# Side-chain changes in a nanobody designed against an SDR family oxidoreductase

The target was a bacterial SDR family NAD(P)-dependent oxidoreductase, possibly a single domain of it.

Target sequence: MALFSGITALITSGTSGIGRVTAVTFAREGGNVVISGRRQAEGEKVVAEILAAGREHGIKARFVQGDITNEASVQAAVQAAVNISGTLDFAFNNAGIELAGVSLAE

Starting nanobody, numbered sequentially along the chain: EVQLVESGGGLVQAGGSLRLSCAASGSISSFNLMGWYRQAPGKQRVVVASISSGGGTFYSNSVKGRFTISRDNAKNTVYLQMNSLKPEDTAVYYCWLFSITAKIYWGQGTQVTVSS

Structure prediction before any mutation:
């Protein structure tokens, strides 16, 4: 059983640097991942890497274009996490890892 | 480098309680996720619970409502309060830490045995 099985995380600025490595590692351990970033092409490339890393666990991943300092971009990222798994459990950002628990009460 | 030391395991009757502790030492980022998994002999590891440095928690369905995870960030210590213990909770419980640098650290484990 993978360490993050059943868990969905948002990794902000997840298309490069430490954010990208965190996203890939989380997926390798069975977590579902939403990443955010400015460039769609870079985001889609990293999503492919995330899916490859988590293939044996059947994880789901999405890229959401946007600046996380913008509330609309945050809402879009939260909605993407809810769409892929039904929940958003943790957010990895510059201020730390925070509880994000979001219901699908549509 | 990070070292994790678990304590608090033991033998307890079904229905009883135990509290596990895991102290982390070394070069620990302020942004991390800590948690527990367990492994019974001959079985795969099973997720138990996790907690972020910001206080967000996750519980597997098998322990939700019976186990509570908490942490003391000043001591870099995570706790697992295990109530209403069942024989199927018998396992070695391992602490882990996932840092924002994407490294995973593991403890040596502490044995929990629940007798019927």

All structures and binding effects described here were computed, not measured.

## N32S/W96Y/F98Y

N32S/W96Y/F98Y was a probable impairment to binding relative to the starting design, the initial reference. In CDR3, W96 had packed against target L3 and F4, and F98 against target F4, T22, T25 and F92, while N32 in CDR1 only grazed target I97. The candidate had no reliable pose. Hydroxyl groups may have suited this largely nonpolar surface poorly.

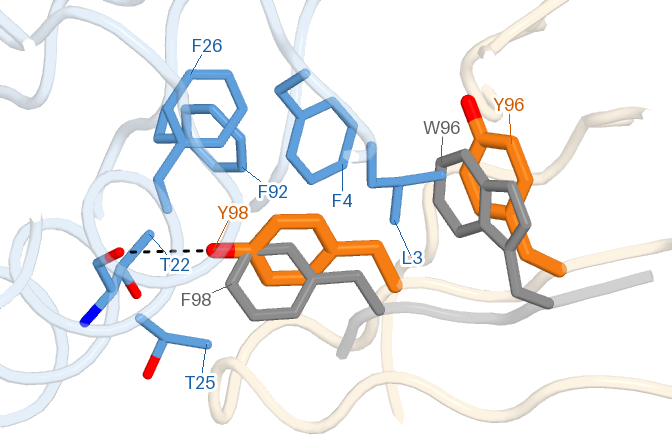
W96Y and F98Y near target L3, F4, T22, T25 and F92, with old side chains gray, new ones orange and target residues blue. The close-ups each come from a single predicted structure, whose polar contacts are dashed; only those that persist from model to model count as bonds in the text.

## L33M/S53A/F58G

What L33M/S53A/F58G produced was weaker predicted binding. L33 in CDR1 had rested on target F90, and F58 in CDR2 on target G6, I7 and F90; S53 was peripheral. No pose could be trusted, and removing the F58 ring was one plausible cause.

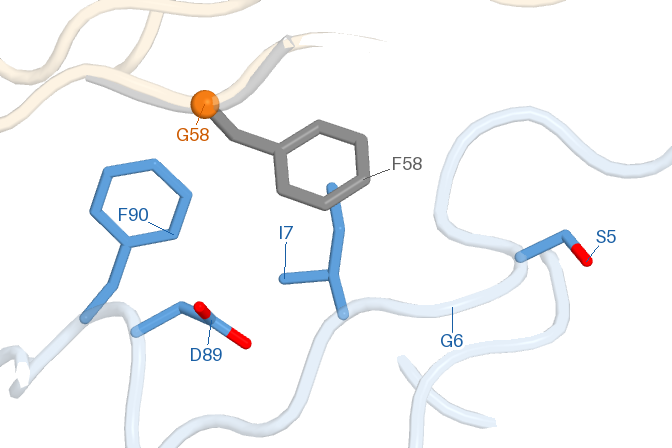
F58G, laid onto the earlier pose, near target G6, I7 and F90.

## S52T/G54S/I100R

Given S52T/G54S/I100R, the candidate was expected to surpass the reference in binding, and it became the new reference. In CDR2, T52 kept the contact with target I97 and added target F90, perhaps through its extra methyl group. S54 brushed target I97 and E98, and R100 in CDR3 brushed target I18. Binder A102 also gained target T22. No single change could be credited.

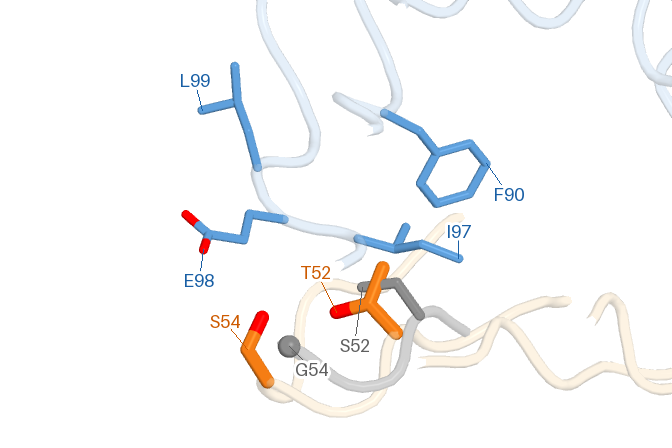
S52T and G54S near target F90, I97 and E98.

## F31W/F98R/I104L

For F31W/F98R/I104L, predicted binding strength shrank sharply, and no dependable pose remained. F31 in CDR1 had lain on target A95 and G96, and I104 in CDR3 on target L3, T25 and E29. Arginine at 98 would have put a charge between target F4 and F92, a likely liability.

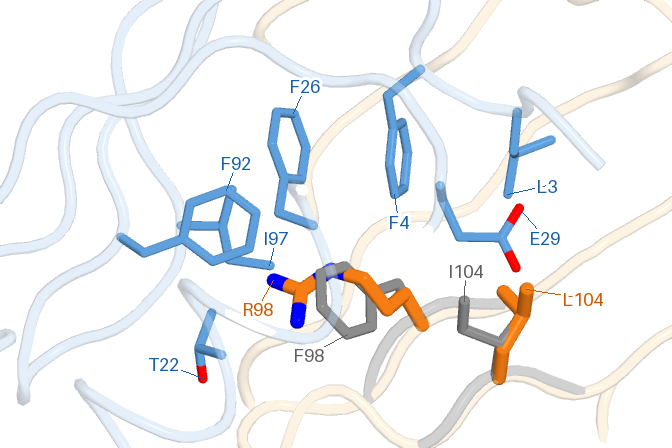
F98R and I104L, laid onto the earlier pose, near target L3, F4, E29 and F92.

## A102I

A102I likely made a far poorer binder than the reference. The CDR3 alanine had sat against V21 and T22 of the target helix, whereas the isoleucine candidate had no credible pose. This lone change suggested little room there for a branched side chain.

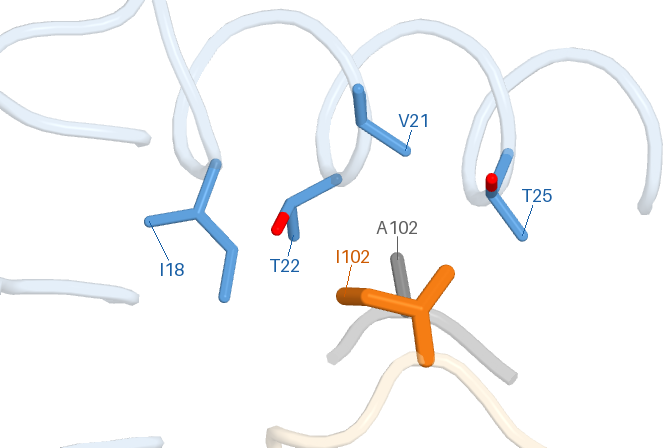
A102I beside target V21, T22 and T25.

## L33A

L33A was a probable large improvement in binding and was carried forward. Leucine had packed on target F4 and F90; with alanine the pose shifted, and binder N32, A33 and T52 all met target F92. Framework Y37 reached target M1, while F31 left target A95 and G96 and T52 left target I97. The shorter side chain may have let the nanobody settle more favorably on the target's strands.

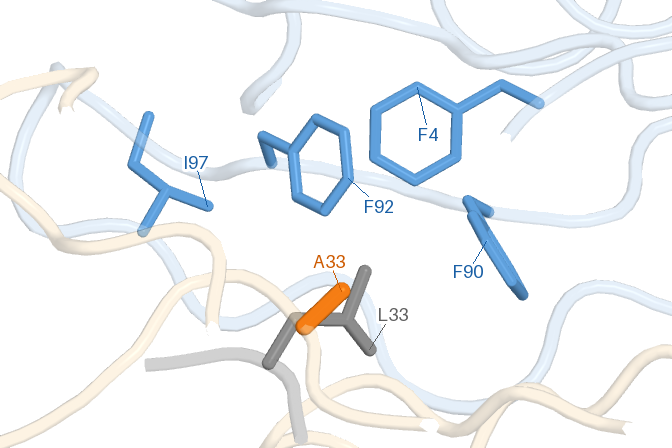
L33A near target F4, F90 and F92.

## S50N/S54R/I104L

S50N/S54R/I104L produced much weaker predicted binding. In CDR2, S50 had lightly touched target I7 and F90, and S54 target A91, while I104 had bridged target L3 and the helix. Larger CDR2 side chains may have crowded the strands, but without a reliable pose the cause stayed open.

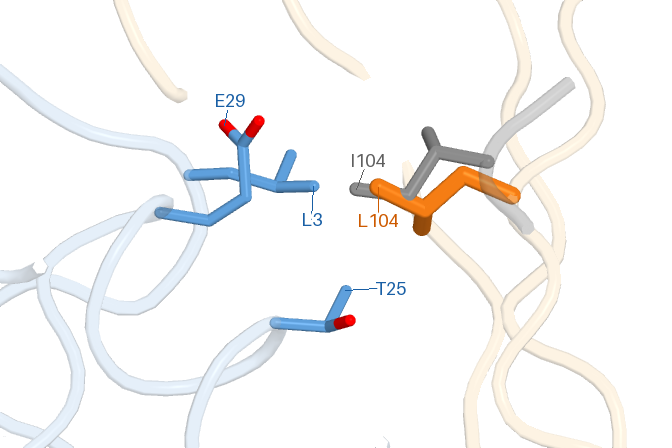
I104L near target L3, T25 and E29.

## S30N/F58Y/I104L

Given S30N/F58Y/I104L, the candidate was expected to fall far short of the reference in binding. Position 30 in CDR1 had no lasting contact either way, and Y58 packed on target I7 and F90 as phenylalanine had. L104 kept target T25 and E29 but lost L3, a modest difference that did not clearly explain so large a drop.

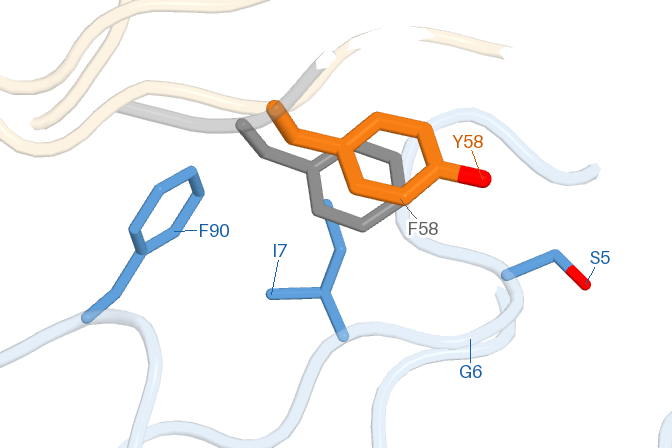
F58Y near target I7 and F90.

## T57H/F58H/T101I

For T57H/F58H/T101I, predicted binding strength grew, and the candidate became the reference. The smaller, more polar H58 stayed on target I7 but no longer packed on F90. Position 57 in CDR2 still only skimmed target F90, as position 101 in CDR3 did target I18. These contacts did not account for the gain.

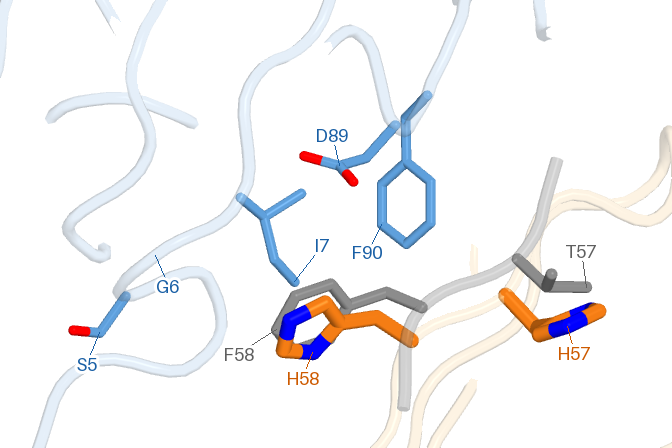
T57H and F58H near target I7, D89 and F90.

## R100G/A102R/I104V

R100G/A102R/I104V likely gave a far poorer binder, with no trustworthy pose. In the reference, R100 hydrogen-bonded to the backbone of target N93, which a glycine could not do through a side chain. Arginine also added bulk at 102 against target V21 and T22, and valine shortened the side chain facing target L3.

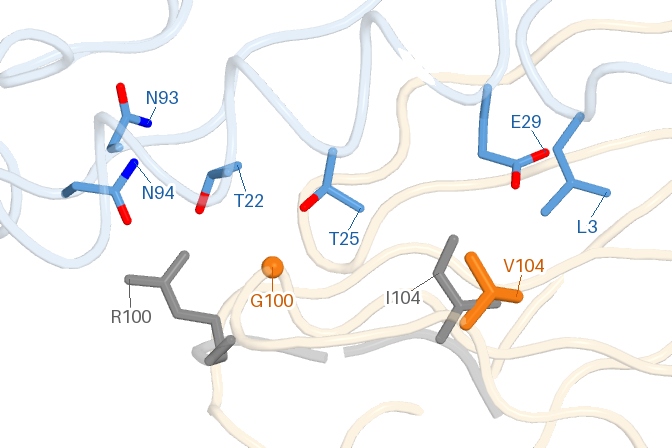
R100G and I104V, laid onto the earlier pose, near target L3, T25, E29 and N93.

## H58L/F98W/A102G

H58L/F98W/A102G was a probable severe impairment to binding, and its pose was unresolved. Leucine replaced the ring on target I7, and glycine removed the methyl group on target V21 and T22. Tryptophan may have been too large for the space F98 filled between the target helix, F4 and F92.

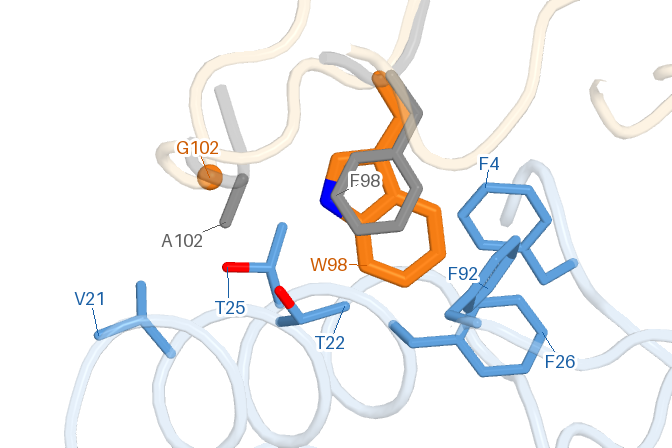
F98W and A102G, laid onto the earlier pose, near target F4, V21, T22 and F92.

## S50A/H58F/R100E

What S50A/H58F/R100E produced was far weaker predicted binding. A50 packed on target F90, and F58 spread over target I7, D89 and F90, but E100 lost the hydrogen bond to target N93. The pose shifted: binder Q44 and a hydrogen bond from R45 engaged target M1 in place of the packing by Y37 and R45, and T52 left target F92. The new contacts apparently did not compensate.

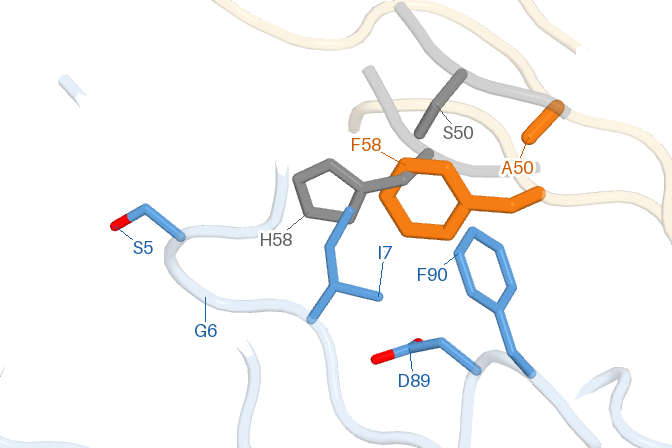
S50A and H58F near target I7, D89 and F90.

## S50G

Given S50G, the candidate was expected to bind far less well than the reference. Serine had grazed target I7 and F90, and glycine grazed only F90. Binder F98 gained target F26, while Y37 lost target M1. Such small differences left the drop largely unexplained, although glycine may have loosened the base of CDR2.

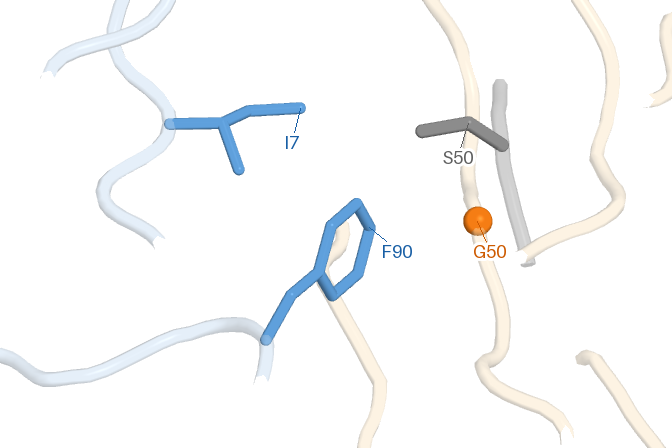
S50G beside target I7 and F90.

## H58R

For H58R, predicted binding strength fell steeply. Arginine kept target I7, added F90, hydrogen-bonded to the G6 backbone and formed a salt bridge with D89. Binder A102 also gained a hydrogen bond to target T25. However, A33 lost target F92 and Y37 lost target M1, suggesting that the local gains came at the expense of the wider fit.

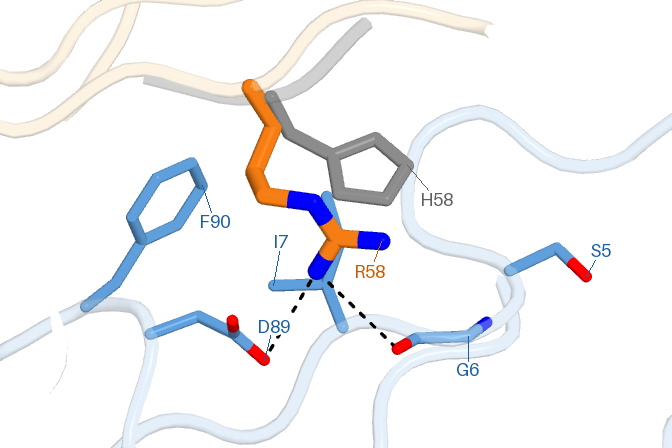
H58R near target G6, I7, D89 and F90.

## H58T/F98L/A102V

H58T/F98L/A102V likely made a much poorer binder, and no pose was well supported. The candidate gave up the ring on target I7 and the ring between target F4 and F92. Valine at 102 may have crowded target V21 and T22, as inferred for isoleucine.

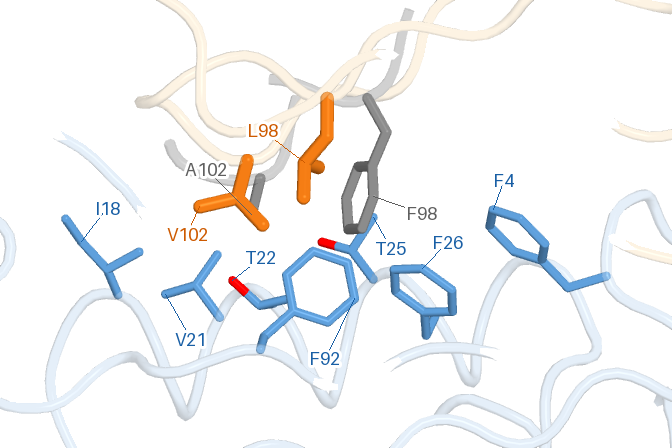
F98L and A102V, laid near target F4, V21, T22 and F92.

## S50G/H57A/F98Y

S50G/H57A/F98Y was a probable major impairment to binding and left no reliable pose. H57 had made only glancing contact with target F90, and tyrosine again brought a hydroxyl into the F98 site. Because S50G alone had been strongly unfavorable, the share of the other changes was unknown.

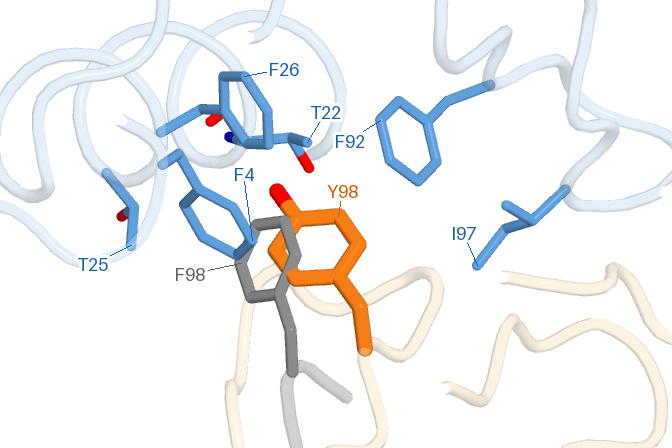
F98Y near target F4, T22, T25 and F92.

## S50G/H58R/I104F

S50G/H58R/I104F produced far weaker predicted binding. G50 skimmed target F90, R58 again paired with target D89, and F104 traded target L3 for F4 and F26. In the shifted pose, binder Y37 and R45 moved from target M1 to L3, and T52 lost target F92. The larger ring did not rescue two individually unfavorable changes.

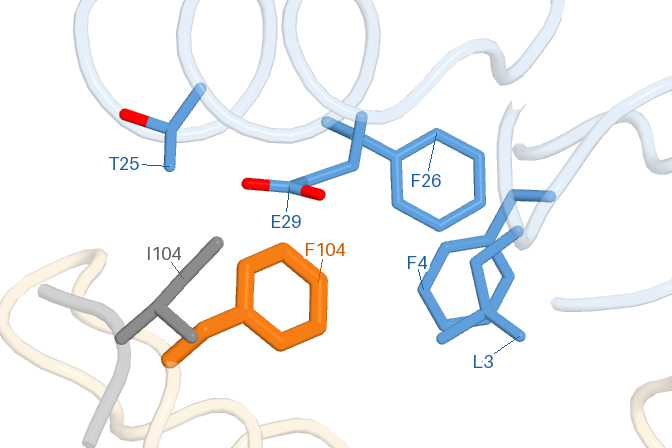
I104F near target L3, F4, T25, F26 and E29.

## H58I

Given H58I, the candidate was expected to fall short of the reference in binding. Isoleucine packed on target D89 and F90 as well as I7, but binder Y37 and R45 both lost target M1. As with arginine, broader contact at 58 seemed to cost contact elsewhere.

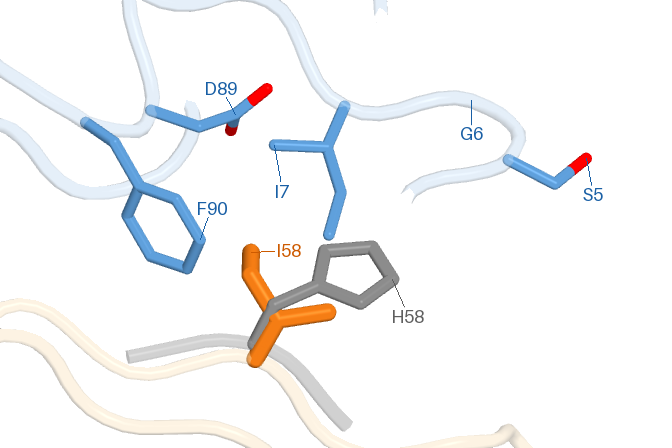
H58I near target I7, D89 and F90.

## What the predictions favored

The best design carried L33A/S52T/G54S/T57H/F58H/I100R/T101I. It had a confidently modelled interface and was predicted to bind far better than the starting nanobody.

Final sequence: EVQLVESGGGLVQAGGSLRLSCAASGSISSFNAMGWYRQAPGKQRVVVASITSSGGHHYSNSVKGRFTISRDNAKNTVYLQMNSLKPEDTAVYYCWLFSRIAKIYWGQGTQVTVSS

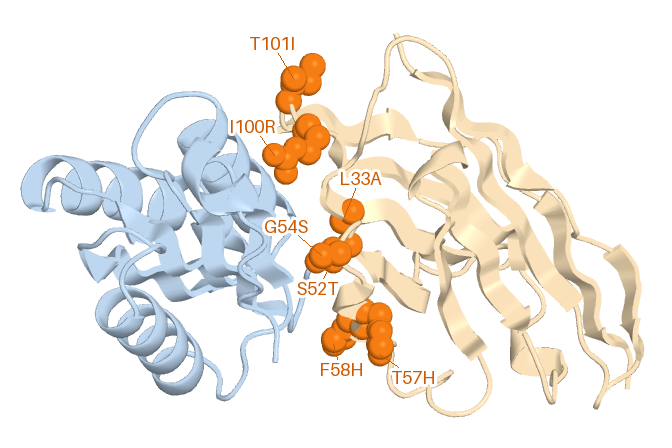
The final complex, with the target pale blue, the binder pale orange and side chains that differ from the start as orange spheres.

The predictions favored a largely hydrophobic interface. Binder W96, F98 and I104, with framework Y37, R45, V47 and W106, covered the target's N-terminal M1, L3 and F4, and F98 and I104 also reached the helix. Every candidate replacing W96, F98 or I104 fared worse, though always alongside other changes.

Against the target's strands, the preference was for small side chains: alanine at 33, the only improvement traced to a single change, serine at 50 and threonine at 52. Histidine at 58 on target I7 outperformed arginine and isoleucine, and R100 supplied a hydrogen bond to target N93. Facing target V21 and T22, position 102 favored alanine.

The predictions argued against bulk at 102, glycine at 50, and added contacts at 58, even a salt bridge to target D89, when they came with lost packing on target M1 or F92.